# Reviewing substitutions in a minibinder against a DUF2294 protein

The target is a DUF2294 domain-containing protein from a Syntrophomonadaceae bacterium.

Target sequence: MRVKIEGEISRAMTKYYREMLGKGPEETKVYIIEDMVLVRFRGILTRKEQQLVRTQRGCELVKEMRQVLRDSNIDEEERIIMDCTGFQVISSHCDLSTKTGEMVLIFIMDQNVGRIFSGKSCGKEMVISRHPL

Starting minibinder: MRRRLTRAERRALRRFRRRARRRGVKVVPVSLSELIRVILRFLHDAPEDGRARELRILFVNGVFYVAVQ

Co-folded model of the target and the binder:
Amino acid sequence: MRVKIEGEISRAMTKYYREMLGKGPEETKVYIIEDMVLVRFRGILTRKEQQLVRTQRGCELVKEMRQVLRDSNIDEEERIIMDCTGFQVISSHCDLSTKTGEMVLIFIMDQNVGRIFSGKSCGKEMVISRHPL
Amino acid sequence: MRRRLTRAERRALRRFRRRARRRGVKVVPVSLSELIRVILRFLHDAPEDGRARELRILFVNGVFYVAVQ
């Protein structure tokens, strides 16, 4: 159940960002940890953005533009999560790394969706790995 | 939320702590809001030595535990 829902979120978010940016991420990983849904994108910077982030000023501009874009689209991103999970989003958090080209979205759900979808109990360790530069 | 840990939970926590000790890192209990901050900080700090780094998370008996390399 959890793996199926993670796959649905991954596909929907990949499609959303491909349509919005004209380019999809290279990889999308979804982690469901209790009441948290984490979506991690790799290779999310467009070609223009990759050029801009070679300077400090360019990094600042890209971060600002992406923040404004997400602020205007946050309702749709949360709707994708609600549609895939069947539960409500209480809050969302976002951060973009111009150094790695990764972006993270975190959605806090109104239910413990990790337990609901897993059926598995205690003791499972979650590992998040960073790629070396 | 505080209840007695099951045998499986105790085993999982011991294993988690052992792995952290082997790597020389501390195991820290965190709230959900602290966990969000830990995750975001971890993903945005690039390793200076180029080695892959890991954030390990265990949830046991209503408590999140983290080990950051």
């Amino acid at each position: 159940m959890r793996v199926k829902i993670e796959g649905e979120i991954s596909r929907a978010m990949t499609k959303y960002y491909r349509e919005m940016l004209g380019k999809g991420p290279e990889e999308t990983k979804v982690y469901i940890i209790e009441d948290m849904v984490l979506v991690r994108f790799r290779g999310i910077l467009t070609r223009k953005e990759q050029q801009l982030v070679r300077t400090q000023r360019g990094c600042e501009l890209v971060k600002e533009m992406r923040q404004v874009l997400r602020d205007s689209n946050i309702d749709e991103e949360e709707r994708i999560i609600m549609d895939c999970t069947g539960f409500q989003v209480i809050s969302s958090h976002c951060d973009l790394s111009t150094k790695t080209g990764e972006m993270v979205l975190i959605f806090i759900m109104d239910q413990n969706v990790g337990r609901i979808f897993s059926g598995k109990s205690c003791g499972k360790e979650m590992v998040i790995s960073r790629h070396p530069l | 939320m505080r209840r007695r840990l099951t045998r499986a939970e105790r085993r999982a926590l011991r294993r988690f702590r052992r792995r952290a000790r082997r790597r020389g890192v501390k195991v820290v209990p965190v709230s959900l809001s602290e966990l969000i901050r830990v995750i975001l900080r971890f993903l945005h700090d690039a390793p200076e030595d180029g080695r892959a780094r890991e954030l390990r998370i265990l949830f046991v008996n209503g408590v999140f535990y983290v080990a950051v390399q």

All structures here are predicted, and the effect of each substitution is inferred from those predictions rather than measured.

## 1. T6R

With T6R, the design ranks about level with the starting sequence, which remains the running best. Binder position 6 lies in a loop, where neither threonine nor arginine makes a steady contact with the target. The added positive charge apparently has no partner to act on.

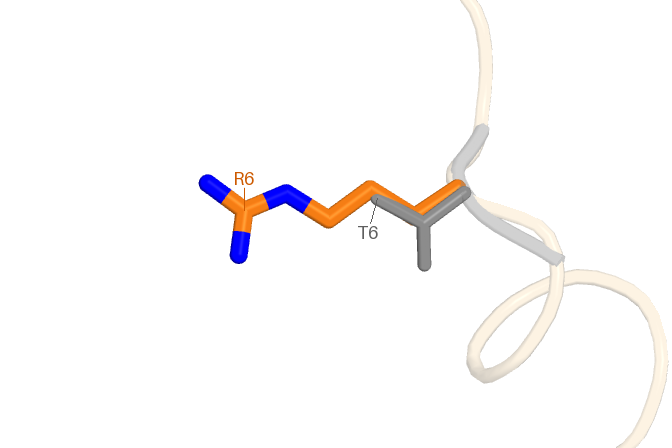
T6R, with the old binder laid onto the new pose, the old side chain gray and the new one orange; target residues, blue in the close-ups, are too distant to be drawn here. Each close-up shows one of several predicted models, with close polar atoms joined by dashes; the text goes by what most predictions agree on, which may be fewer bonds.

## 2. L32K/H44R

Computed binding goes up with L32K/H44R, and this design becomes the running best. Both positions are on the binder's second helix. Leu32 packs against the target's Ile108, whereas Lys32 forms a salt bridge with the target's Asp35 and rests on its Met36. His44 hydrogen-bonds to the target's Asp95 and lies against the stretch from Asp95 to Ser97. Arg44 turns that interaction into a salt bridge and adds a backbone hydrogen bond with Ser97.

Each substitution sets a long, positive side chain beside a target carboxylate, a plausible source of the gain. Because they arrive together, neither can be given the credit alone.

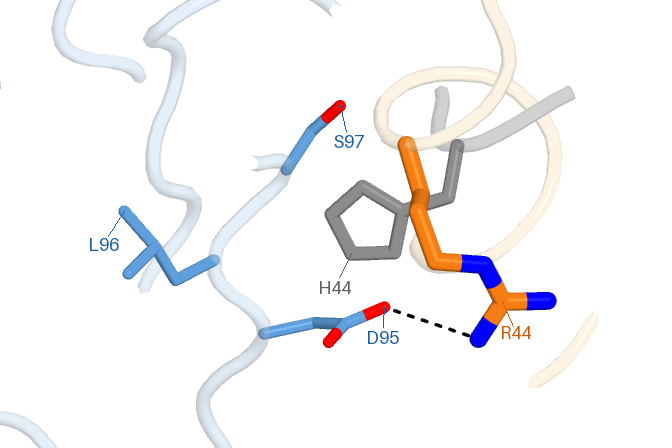
H44R, shown with the target's Asp95, Leu96 and Ser97.

## 3. E48F

E48F leaves computed binding essentially unchanged and is not kept. Position 48 is in the loop between the binder's second helix and first strand, and neither side chain there touches the target consistently. An aromatic ring needs a surface to lie against, and this one seems to find none.

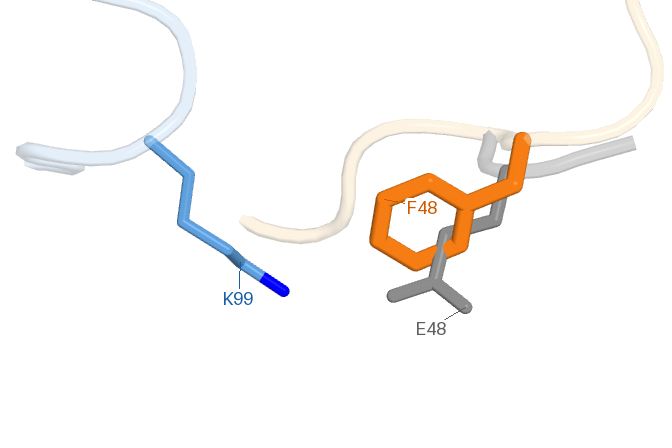
E48F, shown with the target's Lys99.

## 4. L40N/R56N

The L40N/R56N design ranks far lower than the running best and is dropped. Before the change, Leu40 on the binder's second helix packs against the target's Asp95, Val104 and Ile106. Arg56, on the binder's first strand, forms a salt bridge with the target's Glu125 and lies across Val127.

The prediction cannot place the altered binder with confidence, so there are no new contacts to interpret. Asparagine is polar where leucine meets a largely hydrophobic patch, and short and neutral where arginine reaches an acid. Either mismatch, or both, could be responsible.

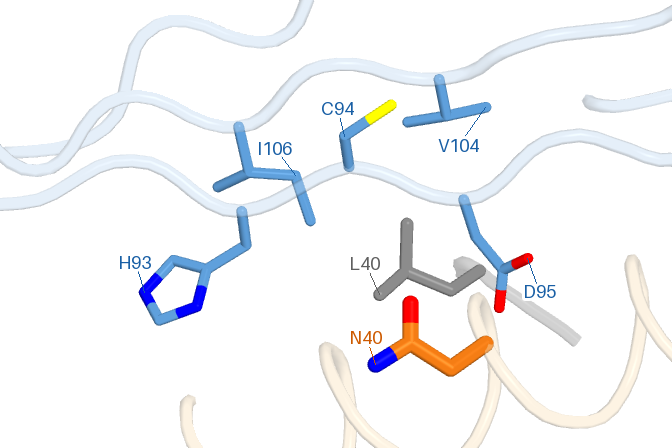
L40N, shown with the target's His93, Cys94, Asp95, Val104 and Ile106.

## 5. R56D

Computed binding falls steeply with R56D alone, so the running best keeps its arginine. The salt bridge to the target's Glu125 and the packing on Val127 give way to glancing contact with Met126 and Val127. Aspartate probably costs twice over, being too short to cover the valine and carrying the same charge as the glutamate. New contacts elsewhere, including binder Ile39 and Leu43 against the target's Ile128, do not compensate.

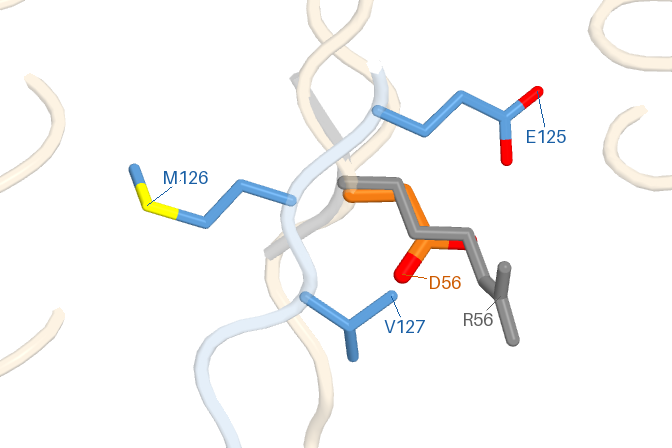
R56D, shown with the target's Glu125, Met126 and Val127.

## 6. I36T/L58K

I36T/L58K ranks far below the running best and is set aside. On the binder's second helix, Ile36 packs against the target's His93 and Ile106, while the smaller, more polar Thr36 reaches only Ile106. On the first strand, Leu58 lies against the target's Gly123 and Glu125. Lys58 still touches Glu125 and hydrogen-bonds to the Gly123 backbone, but forms no salt bridge.

Thinner hydrophobic packing at position 36 is a reasonable suspect, although this design cannot separate it from the effect of the lysine.

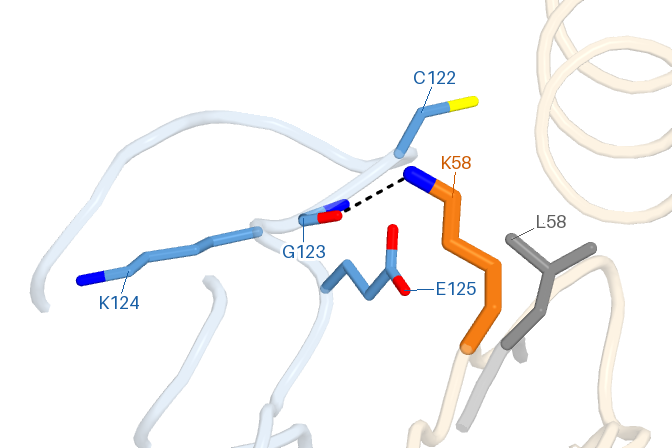
L58K, shown with the target's Cys122, Gly123, Lys124 and Glu125.

## 7. F64W

F64W raises computed binding and joins Lys32 and Arg44 in the running best. Position 64, on the binder's second strand, packs against the target's Ile33, Glu34 and Met36 as either phenylalanine or tryptophan. Since the partners are the same, the contacts alone do not explain the gain. The broader indole ring may simply cover this partly hydrophobic patch more fully.

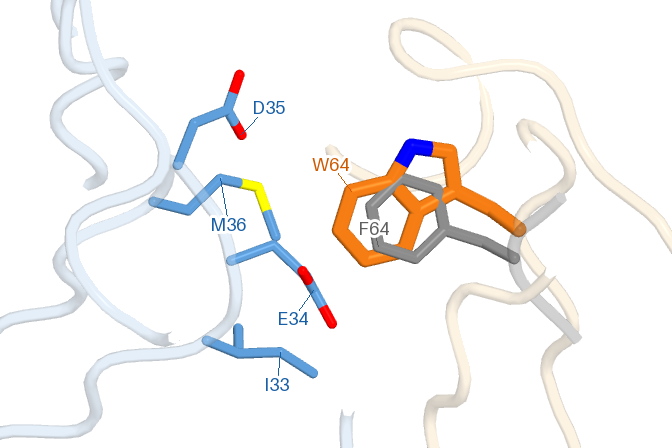
F64W, shown with the target's Ile33, Glu34, Asp35 and Met36.

## 8. R19Y

The ranking holds steady with R19Y, and the running best is unchanged. Arg19, on the binder's first helix, forms a salt bridge with the target's Glu125, while Tyr19 has no lasting target contact. That bridge therefore seems dispensable, perhaps because binder Arg56 also pairs with Glu125. Two salt bridges to the same target residue need not be of equal value.

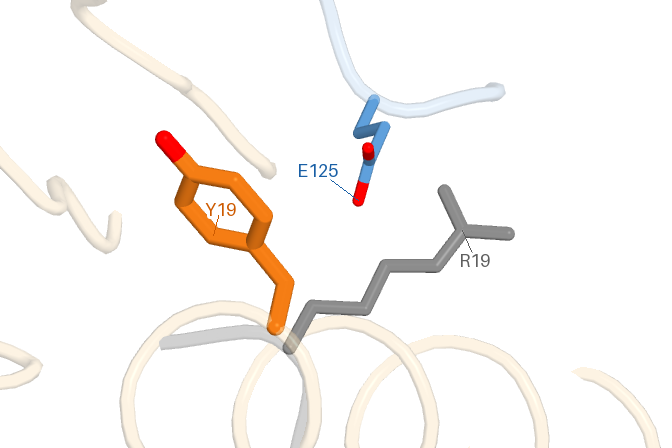
R19Y, shown with the target's Glu125.

## 9. R44L/I57L

R44L/I57L makes no appreciable difference to computed binding and is not carried forward. At binder position 44, leucine gives up the salt bridge with the target's Asp95 and the hydrogen bond with Ser97. In exchange it packs broadly, against Asp95 through Ser97 and Glu102 through Val104. On the binder's first strand, Leu57 behaves like Ile57, touching the target's Ile33 and keeping the backbone hydrogen bond to Met126.

Wider packing may be replacing the polar interactions at position 44, though the paired substitution leaves that uncertain.

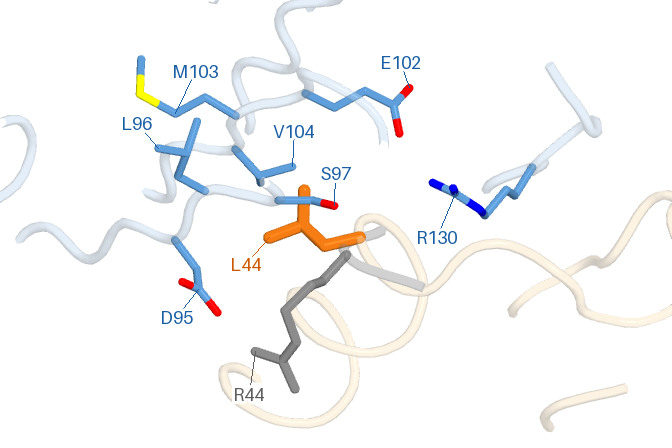
R44L, shown with the target's Asp95 to Ser97, Glu102 to Val104, and Arg130.

## 10. F16T

Computed binding goes down with F16T, so phenylalanine stays. From the binder's first helix, Phe16 packs against the target's Glu125, and Thr16 replaces that packing with a hydrogen bond to the same residue. A hydrogen bond that competes with water may be worth less than the surface a large ring covers. The ring might also help support the binder's own fold.

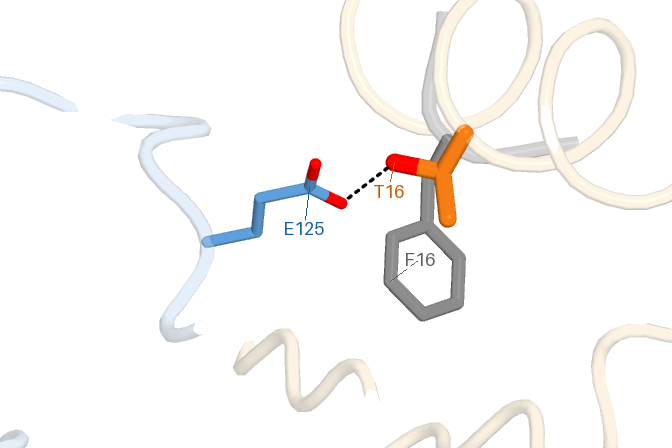
F16T, shown with the target's Glu125.

## 11. I57A

The I57A design ranks alongside the running best without replacing it. Alanine loses the isoleucine's contact with the target's Ile33, but the main-chain hydrogen bond between the binder's first strand and the target's Met126 survives. Together with the earlier leucine variant, this suggests that position 57 contributes mainly through its backbone.

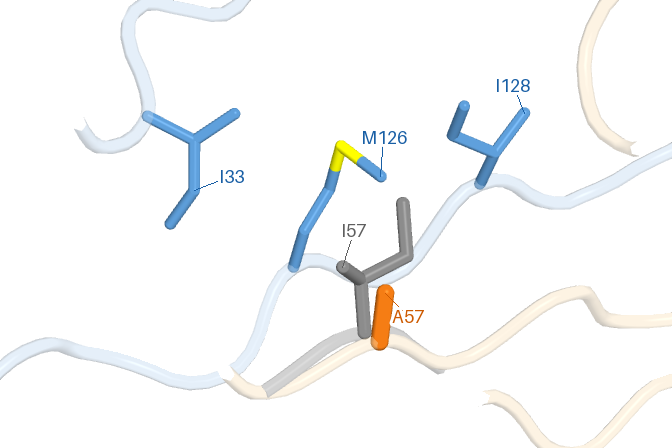
I57A, shown with the target's Ile33, Met126 and Ile128.

## 12. D45E

Computed binding stays about where it is with D45E, and aspartate is retained. In the loop just after the binder's second helix, both residues make a backbone hydrogen bond with the target's Arg130. Lengthening the side chain by one carbon preserves its charge and brings no new contact, which fits the level result.

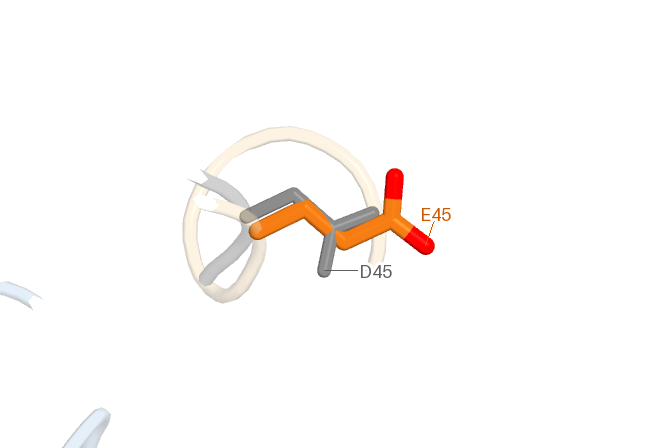
D45E, with no target residue near enough to be drawn.

## 13. L55K

L55K sends computed binding sharply down and is discarded. Leu55, on the binder's first strand, both packs against the target's Ile128 and hydrogen-bonds to it, backbone to backbone. Lys55 keeps the hydrogen bond but loses the packing, and binder Ile57 also comes away from the target's Ile33. The likely problem is a charged group in a hydrophobic setting, where it would have to shed water without gaining a partner.

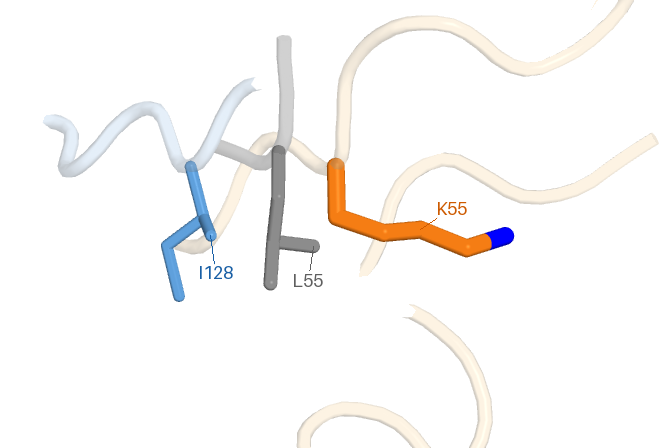
L55K, shown with the target's Ile128.

## 14. L58S

Little changes in the ranking with L58S, and the running best stands. Leu58 on the binder's first strand rests against the target's Glu125, whereas serine only grazes Gly123 and Lys124. The leucine's packing thus appears to add little. This points toward Thr36 as the trouble in I36T/L58K, but tolerating a small, neutral serine does not prove that the site tolerates lysine.

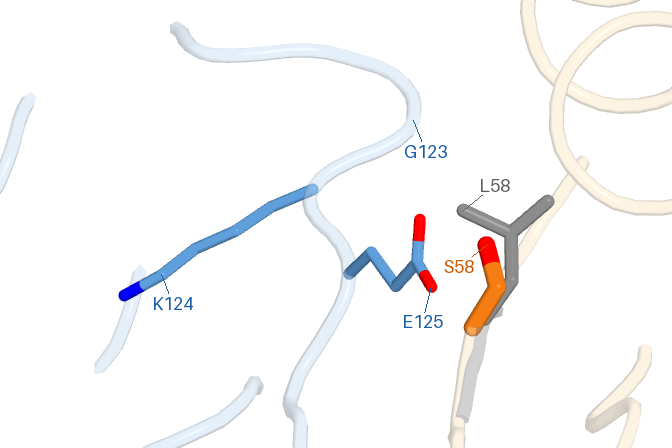
L58S, shown with the target's Gly123, Lys124 and Glu125.

## 15. R53Q

R53Q ranks about the same as the running best and is not adopted. Arg53, on the binder's first strand, shares a main-chain hydrogen bond with the target's Arg130. Glutamine keeps it, adds another hydrogen bond and packs against that arginine. Removing a positive charge near another looks sensible, but these neutral contacts seem too modest to shift the prediction.

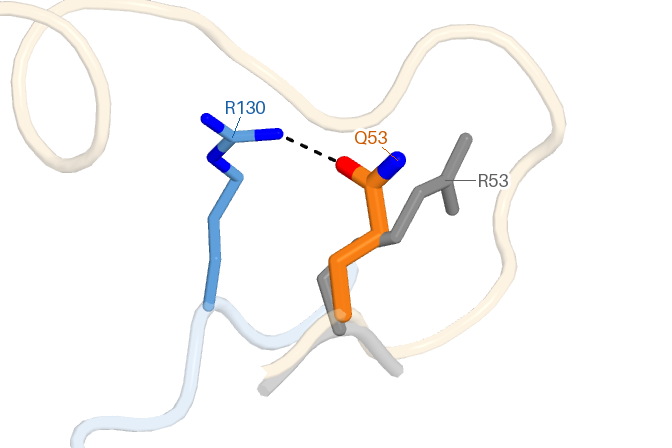
R53Q, shown with the target's Arg130.

## 16. R53E

With R53E the design ranks higher and becomes the running best. Binder Glu53 keeps the main-chain hydrogen bond to the target's Arg130, packs against it and forms a salt bridge with it. Glutamine has nearly the same shape and gives no gain, so the negative charge is the likely cause.

A salt bridge also appears between binder Asp45 and the target's Lys99, but it occurs in several designs that rank no higher. Binder Leu55 loses its packing on the target's Ile128 here, which suggests that L55K suffers more from the lysine itself than from losing that contact.

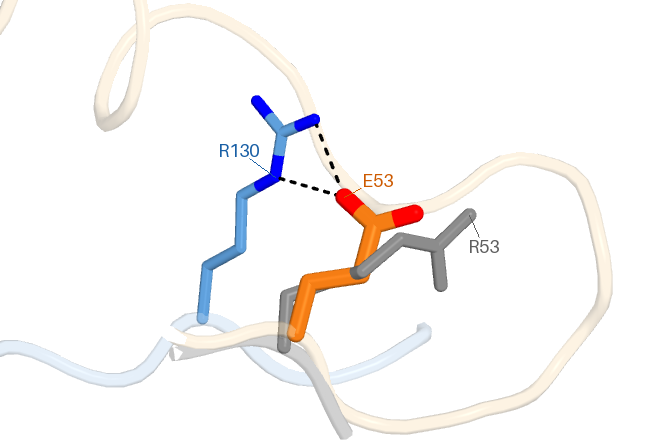
R53E, shown with the target's Arg130.

## 17. A46P/R56H

Computed binding drops a long way with A46P/R56H, and neither substitution is kept. In the loop after the binder's second helix, Ala46 touches the target's Leu133, while Pro46 meets Thr100 and Arg130 instead. On the first strand, His56 still packs on the target's Val127, but its link to Glu125 is a hydrogen bond in place of arginine's salt bridge.

Every design that replaces Arg56 ranks far lower, so losing its charge and reach is a likely contributor. The proline may share the blame.

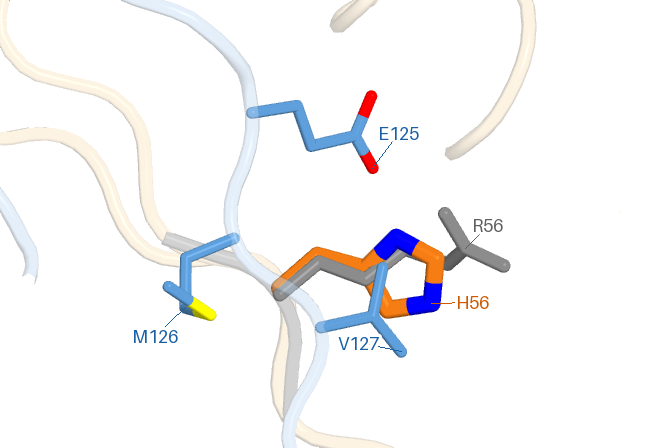
R56H, shown with the target's Glu125, Met126 and Val127.

## 18. A46P/E48P

A46P/E48P ranks lower, leaving the running best in place. This time binder Pro46 keeps alanine's contact with the target's Leu133 and adds Lys99 and Thr100. Pro48 just brushes the target's Arg130, where Glu48 has no steady contact. These contacts do not account for the decline. Two prolines flanking the existing Pro47 may over-constrain the binder's loop, but neither is tested alone.

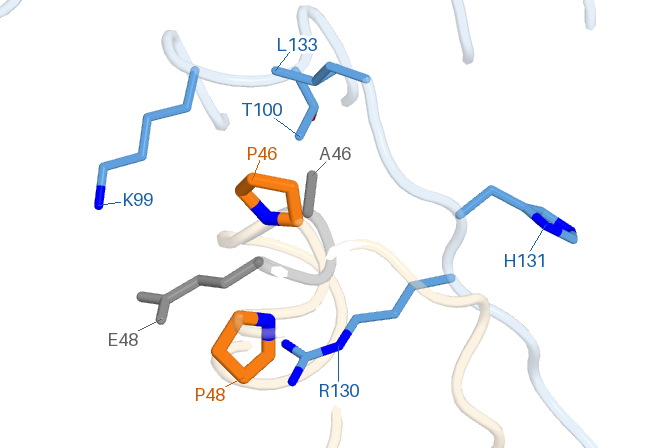
A46P/E48P, shown with the target's Lys99, Thr100, Arg130, His131 and Leu133.

## The best design

The best design overall carries L32K/H44R/R53E/F64W. It ranks far higher than the starting minibinder, and its interface is predicted with confidence.

Final sequence: MRRRLTRAERRALRRFRRRARRRGVKVVPVSKSELIRVILRFLRDAPEDGRAEELRILFVNGVWYVAVQ

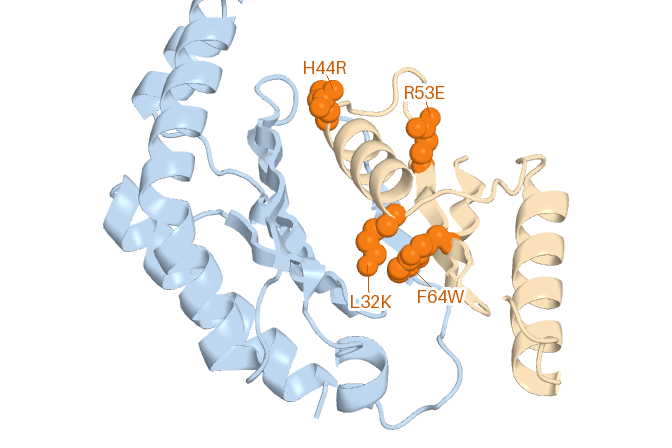
The whole final complex, with the target pale blue, the binder pale orange and the side chains that differ from the start as orange spheres.

## What this target wants from a binder

The predictions favor a binder strand that pairs with the target's backbone, with binder positions 53, 55 and 57 bonding to Arg130, Ile128 and Met126. Along that strand they favor an acid at 53 for the target's Arg130, hydrophobic leucine at 55, and arginine at 56 for the target's Glu125 and Val127. Lysine at 55 and aspartate at 56 are the clearest things to avoid, each causing a large drop in computed binding on its own.

On the second helix, the predictions favor keeping Ile36 and Leu40 hydrophobic against the target surface around Val104, Ile106 and Ile108, though that evidence comes from paired substitutions. Lys32 and Arg44 are favored together, facing the target's Asp35 and Asp95, and leucine appears acceptable at 44. Large aromatic side chains are preferred at two other binder sites: tryptophan at 64 against the target's Ile33, Glu34 and Met36, and phenylalanine at 16 against its Glu125.

Binder positions 6, 19, 45, 48, 57 and 58 each accept at least one substitution with little predicted effect, so they seem to offer some freedom. Prolines are a risk in the loop from 46 to 48, where both designs containing Pro46 rank lower.